Student: What surface does this nanobody cover on its target, a peptidase C51 domain-containing protein from the spotted fever group?

The target sequence is: MSGLKQTKNGWHFVKAGNRDNSFIQAQKFANQGYFVVSVYKDANPKRAGHIAVVIPSSKDIEKIKNEGLDTAQAGNINFSCSSLKKGFRNKKDAFKNNEIKFYYYKI

The starting nanobody is: EVQLVESGGRLVRTGGSLRLSCAASGRTDTTLMMGWFRQAPGKEREVVAAIPLSGDATWHADFVKGRFTISRDNAKNTVYLQMNSLKPEDTAVYYCAAFAESTGTDWLDIYWGQGTQVTVSS

Structure prediction before any mutation:
């Protein structure tokens, strides 16, 4: 099942049906030169969310599924270029579940 | 909810430098990241650099790497763009953007400033 394309203010949500496909599609957009962000919103509104910029990568599909995308991340772990999994080491359920959303920017 | 005011854009010669500033005010508690975009006449708006509001990570578009540096001062709710080795092709209106969690939805909100003009002459 293909995801529905949705837009708000130039952002396009990467709708892919499951976590693994969302990782794969978001990496494809970043490799095509789009500005791609990953977003995690904590259910507790007093906790900081996470945002990262997906960077281009030649990771194969199995590495993308296991490690997540290459990203420039912020949050509890500061990496200039690091796998998405590393950025969520304190939120492993968020990484394992389909709780991380991806957006690409196009006018 | 978030107001952004850019400043620092002006006319500069090729090879020159500028520092842009963007002061954020209003409801900044849900802001996750700030960035700089630019739009040249007849072109689409494009991202230049982005900085999450926690940690040290930064992102720069390939066309500005080594020349532009984004930074922030959390005490002032201000983000900067240091622009060095300016070229005529950097001429554009530069916009500050804030990326915030949207309440009650899956969407990421973007708030924009009004822009500051940078003109690089030969």
């Amino acid at each position: 099942m293909s995801g529905l394309k949705q837009t708000k203010n130039g952002w396009h949500f990467v709708k892919a049906g499951n976590r693994d496909n969302s990782f794969i599609q978001a990496q494809k957009f970043a490799n095509q030169g789009y500005f791609v962000v990953s977003v995690y919103k904590d259910a507790n509104p007093k906790r900081a969310g996470h945002i990262a910029v997906v960077i281009p990568s030649s990771k194969d599909i199995e590495k993308i599924k296991n490690e997540g995308l290459d990203t420039a991340q912020a949050g509890n772990i500061n990496f200039s270029c690091s796998s998405l999994k590393k950025g969520f080491r304190n939120k492993k359920d968020a990484f394992k579940n389909n709780e991380i959303k991806f957006y690409y920017y196009k006018i | 909810e978030v107001q952004l005011v850019e400043s620092g854009g002006r006319l500069v010669r090729t090879g020159g430098s500028l520092r842009l500033s963007c002061a954020a005010s209003g409801r900044t508690d849900t802001t996750l990241m700030m960035g700089w975009f630019r739009q040249a006449p007849g072109k689409e708006r494009e991202v230049v650099a982005a900085i999450p509001l926690s940690g040290d990570a930064t992102w720069h578009a390939d066309f500005v790497k080594g020349r532009f540096t984004i930074s922030r001062d959390n005490a002032k709710n201000t983000v900067y763009l240091q622009m060095n080795s300016l070229k005529p092709e950097d001429t554009a209106v530069y916009y500050c953007a804030a990326f915030a969690e949207s309440t009650g939805t899956d969407w990421l909100d973007i708030y924009w400033g009004q822009g500051t003009q940078v003109t690089v002459s030969s």

Tutor: It covers strands rich in aromatic and aliphatic side chains, including the target's Trp11, Val39, Ile51 and Tyr103, along with neighbouring loops that carry Phe35 and several lysines. All structures and outcomes here are computed predictions, with no experimental measurement behind them. Numbering runs sequentially along each chain, without an antibody scheme.

Student: What does T105D do in the binder's CDR3?

Tutor: It is superior by the score and becomes the current lead. Thr105 only grazes the target's Lys41, whereas Asp105 makes a backbone hydrogen bond to the target's Lys101. A negative charge may also suit this lysine-bearing area.

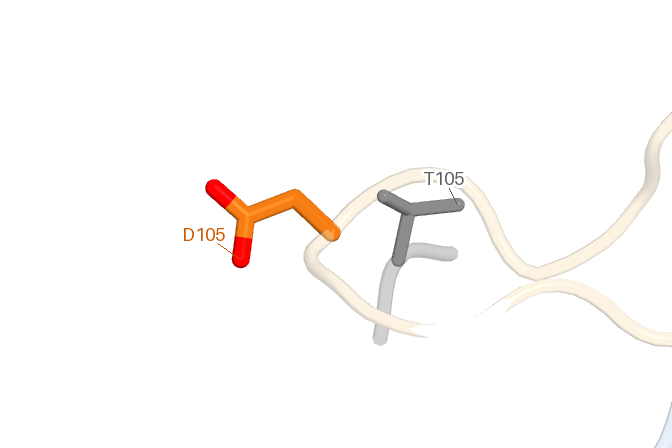
T105D is shown with the old side chain gray and the new one orange, and no target residue, blue in other close-ups, is near enough to draw. Here and below, any dashes link polar atoms that lie close in one sampled model; the text counts only contacts that most of the models share.

Student: And G55D, in CDR2?

Tutor: The candidate is level by the score, so the lead stays. Neither Gly55 nor Asp55 keeps a steady contact with the target, and added packing elsewhere brings no clear benefit.

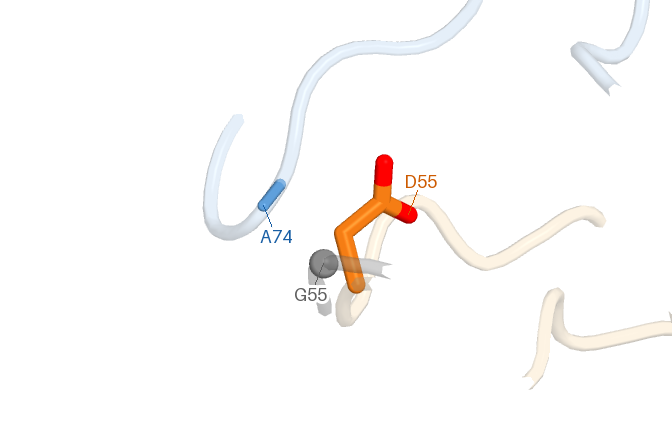
G55D is shown beside the target's Ala74.

Student: How about I110H/Y111D in CDR3?

Tutor: That pair is inferior by the score. Like Ile110, His110 rests against the target's Trp11, and it also reaches Asn9. Asp111 loses the light touch of Tyr111 on the target's Ser2, and the binder shifts. Making both side chains more polar may be costly, but their effects cannot be separated.

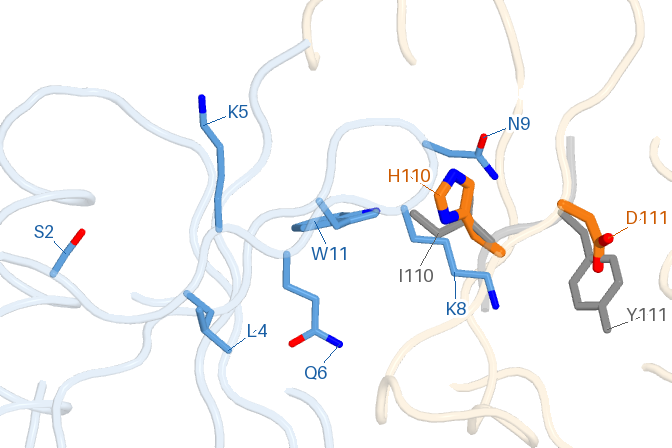
I110H/Y111D is shown with target residues including Ser2, Asn9 and Trp11.

Student: What happens with G55D/S102G?

Tutor: This candidate is superior by the score, and both substitutions join T105D in the current lead. Asp55 now meets the target's Ala74, while Gly102 in CDR3 keeps the backbone hydrogen bond that serine makes to the target's Lys41. Since G55D alone makes little difference, S102G probably supplies the gain, alone or in concert with it. Glycine may let the loop bend more comfortably.

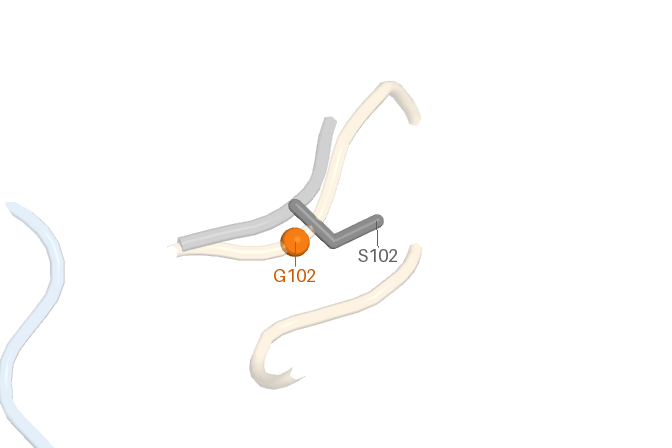
S102G is shown with no target residue near enough to draw.

Student: What about W107T in CDR3?

Tutor: By the score it is about even, and the lead is unchanged. In the current lead, Trp107 lies against the target's Gly3, Leu4, Tyr40, Lys41 and Lys101. Thr107 instead makes a backbone hydrogen bond to the target's Tyr103. The binder shifts, and its Asp106 gains a salt bridge to the target's Lys101, which may help offset the lost packing.

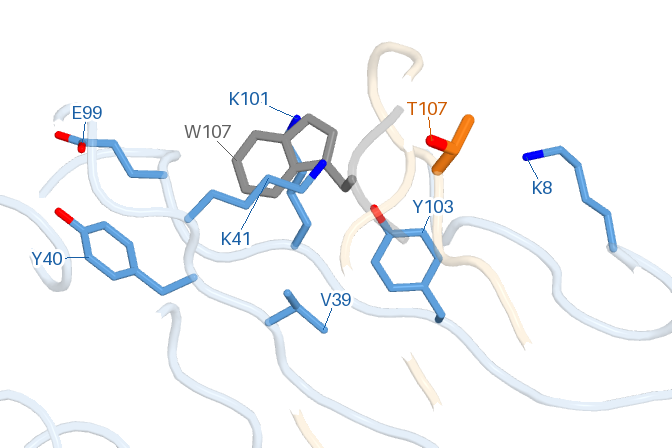
W107T is shown with target residues including Tyr40, Lys41, Lys101 and Tyr103.

Student: And W107L?

Tutor: It is also comparable by the score, so Trp107 stays. Leu107 retains contact with the target's Lys41 and Lys101, and adds packing and a backbone hydrogen bond to Tyr103. The large ring appears dispensable in this lead.

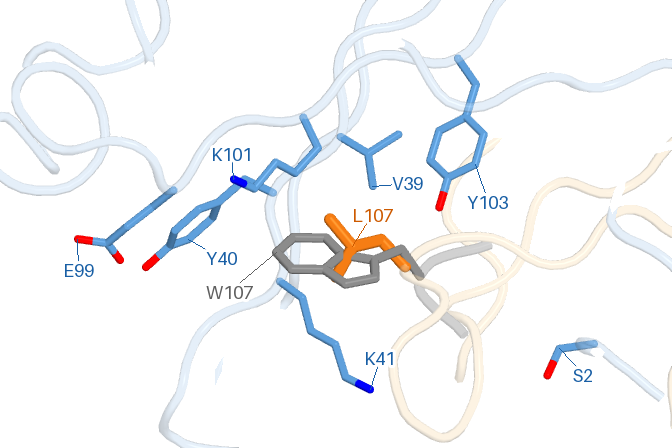
W107L is shown with target residues including Lys41, Lys101 and Tyr103.

Student: How does G102R/D105S fare?

Tutor: It is inferior by the score. Arg102 gives up the backbone hydrogen bond to the target's Lys41 and brings positive charge close to its Lys8. Ser105 loses the faint contact that Asp105 has with the target's Gly3 and Leu4, and the binder moves. Charge repulsion is plausible, though removing the aspartate may contribute too.

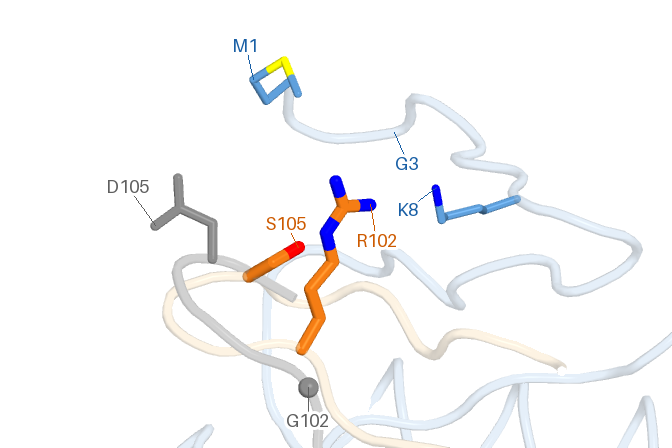
G102R/D105S is shown with the target's Met1, Gly3 and Lys8.

Student: What does L32I do in CDR1?

Tutor: By the score, it is inferior to the current lead. Leu32 touches the target's Gly49 and Ile51, but Ile32 reaches only Ile51. Isoleucine branches closer to the backbone, so shape seems to matter even when size and hydrophobicity are similar.

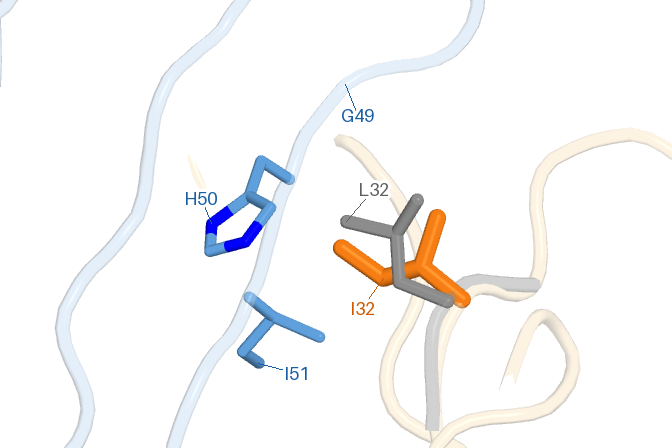
L32I is shown with the target's Gly49, His50 and Ile51.

Student: And F99Y, in CDR3?

Tutor: This one is far superior by the score and is carried into the current lead. Tyr99 sits against the same target residues as Phe99: Trp11, Phe35 and Ile51. Elsewhere, the binder's Phe37 gains contact with the target's Trp11, and its Trp107 gains packing on the target's Phe13 and a backbone hydrogen bond to Tyr103, while some CDR2 packing is lost. Tyrosine keeps a ring suited to this hydrophobic patch and may help its neighbours settle. Its hydroxyl has no evident partner, so the size of the gain is not fully explained.

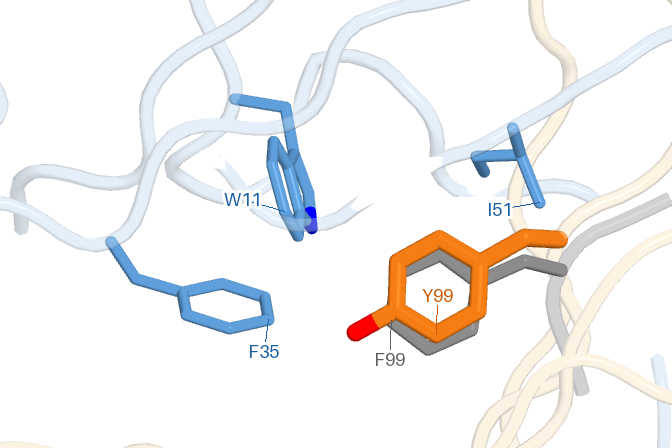
F99Y is shown with the target's Trp11, Phe35 and Ile51.

Student: What comes of Y111R?

Tutor: The result is inferior by the score. In the current lead, Tyr111 lies along the target's Gly3, Leu4 and Lys5, whereas Arg111 finds no lasting contact. A flat ring probably supports that stretch better than a flexible, charged chain.

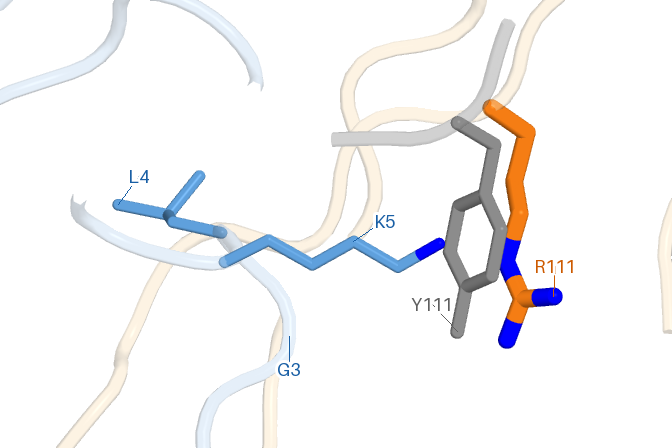
Y111R is shown with the target's Gly3, Leu4 and Lys5.

Student: How about L108I/I110N in the same loop?

Tutor: Together they are far inferior by the score. Ile108 keeps leucine's contacts with the target's Val39 and Tyr103 and adds Trp11. Asn110 hydrogen bonds to that tryptophan, but loses isoleucine's packing on it and the backbone hydrogen bonds to the target's Gln6 and Thr7. The binder also shifts. The losses at position 110 look the likelier cause, although neither substitution is tested alone.

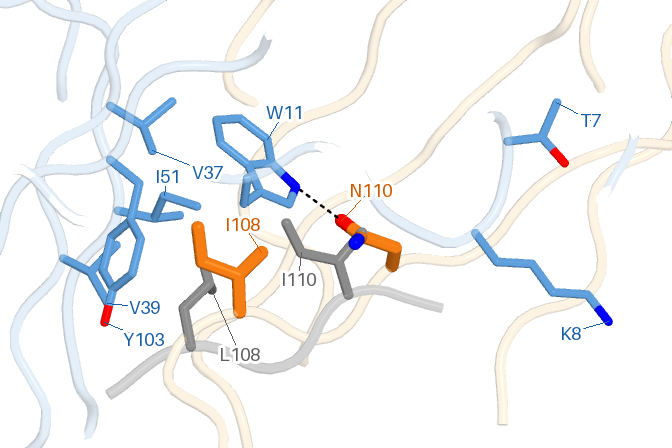
L108I/I110N is shown with target residues including Thr7, Trp11, Val39 and Tyr103.

Student: And Y111L?

Tutor: Leucine is inferior to tyrosine by the score. It fails to keep the contact with the target's Gly3, Leu4 and Lys5, which suggests that hydrophobicity alone cannot replace the ring's reach and shape.

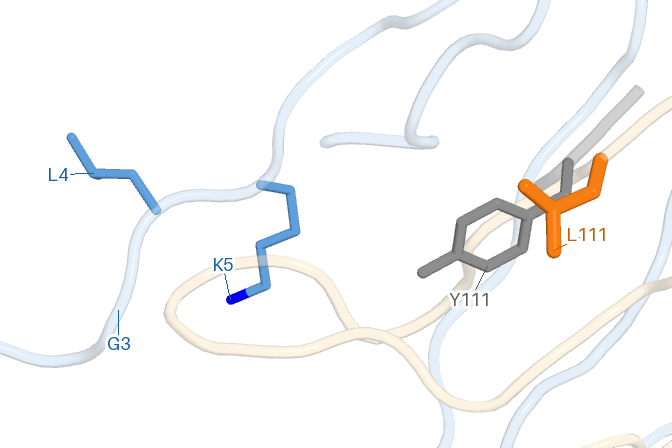
Y111L is shown with the target's Gly3, Leu4 and Lys5.

Student: What happens with L32F?

Tutor: The candidate is far inferior by the score. Phe32 holds on to the target's Ile51 but loses Gly49, just as Ile32 does. The ring may fit poorly where leucine fits well, though that lost contact hardly explains so large a drop.

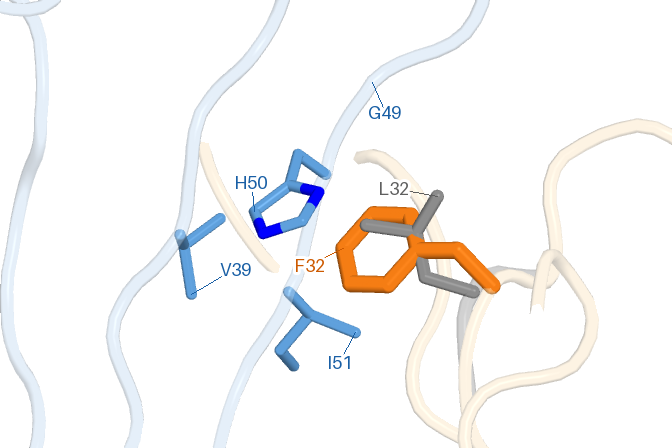
L32F is shown with the target's Val39, Gly49, His50 and Ile51.

Student: What about G102D?

Tutor: It is far inferior by the score. Gly102 makes a backbone hydrogen bond to the target's Lys41, but with Asp102 the binder cannot be placed reliably, so its contacts are unknown. One possibility is that the loop needs glycine's small size or flexibility.

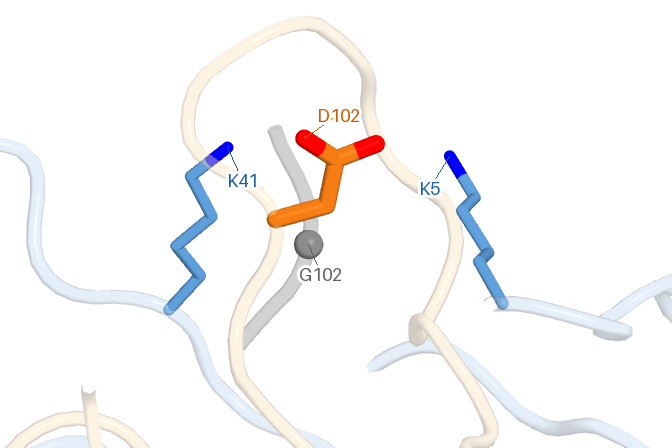
G102D is laid onto the earlier design's pose, with the target's Lys5 and Lys41.

Student: How does E101D/G102S compare?

Tutor: By the score, the pair is far inferior. The binder's Glu101 hydrogen bonds to the backbone of the target's Gly49, while the shorter Asp101 instead forms a salt bridge with the target's Lys41. Ser102 loses glycine's bond to that lysine, and the binder shifts, parting its Phe37 from the target's Trp11. The new salt bridge apparently cannot compensate, and either substitution could be responsible.

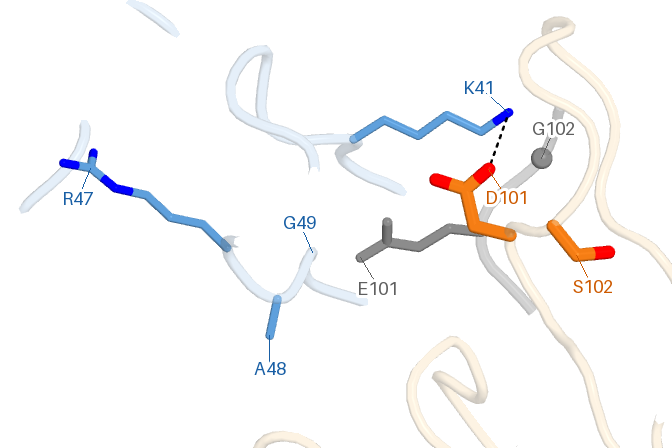
E101D/G102S is shown with the target's Lys41, Arg47, Ala48 and Gly49.

Student: And W107E?

Tutor: That is far inferior by the score. Glu107 forms a salt bridge with the target's Lys8, but gives up tryptophan's packing on the target's Phe13 and Lys101 and its backbone hydrogen bond to Tyr103. Threonine and leucine both make that bond in an earlier lead, so the charge may be drawing the loop out of place.

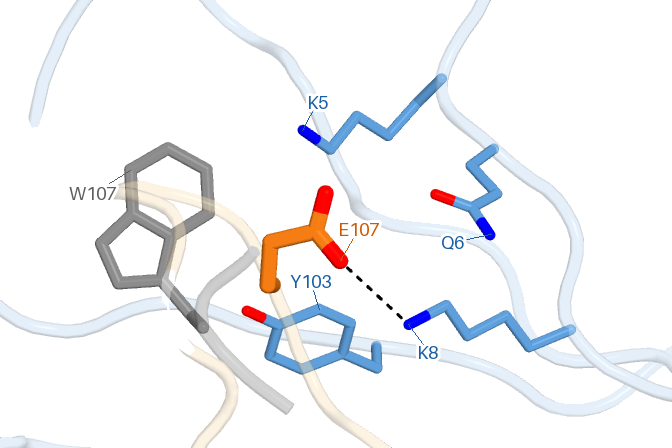
W107E is shown with the old binder laid onto the new pose, beside the target's Lys5, Gln6, Lys8 and Tyr103.

Student: Which candidate is best overall?

Tutor: The one carrying G55D/F99Y/S102G/T105D. It is far superior to the start by the score, and its interface is predicted with confidence.

Its sequence is: EVQLVESGGRLVRTGGSLRLSCAASGRTDTTLMMGWFRQAPGKEREVVAAIPLSDDATWHADFVKGRFTISRDNAKNTVYLQMNSLKPEDTAVYYCAAYAEGTGDDWLDIYWGQGTQVTVSS

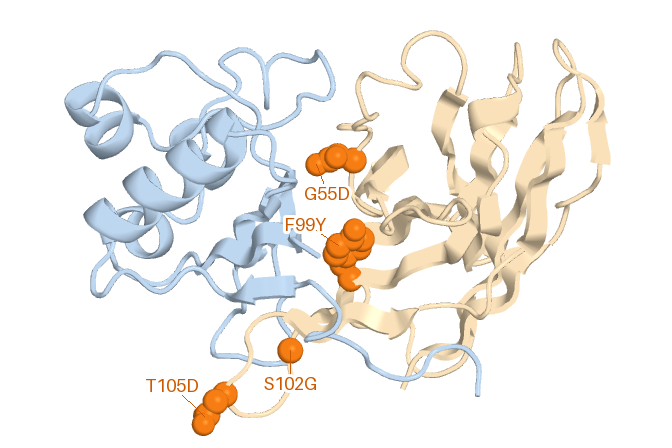
The whole final complex is shown with the target pale blue, the binder pale orange and the side chains that differ from the start as orange spheres.

Student: So what does this target want from a binder?

Tutor: The predictions favor a closely fitted hydrophobic centre. The binder's Tyr99 covers the target's Trp11, Phe35 and Ile51, and its Leu32 fits against the target's Gly49 and Ile51. The binder's Met33, Phe37, Trp59 and Leu108 extend that packing.

Around the centre, they favor a CDR3 with Glu101 reaching the target's backbone, glycine at 102 and aspartate at 105. The binder's Ile110 and Tyr111 hold the target's N-terminal stretch through backbone hydrogen bonds and ring packing. Binder position 107 appears to accept uncharged side chains of different sizes, with a backbone bond to the target's Tyr103 as a recurring feature.

The predictions disfavor isoleucine or phenylalanine at binder position 32, replacing Gly102, glutamate at 107 and removing the ring at 111. Polar residues at 110 also look unfavorable, though that evidence comes only from paired substitutions. A new salt bridge to a target lysine is not expected to strengthen binding when it costs existing packing and backbone hydrogen bonds.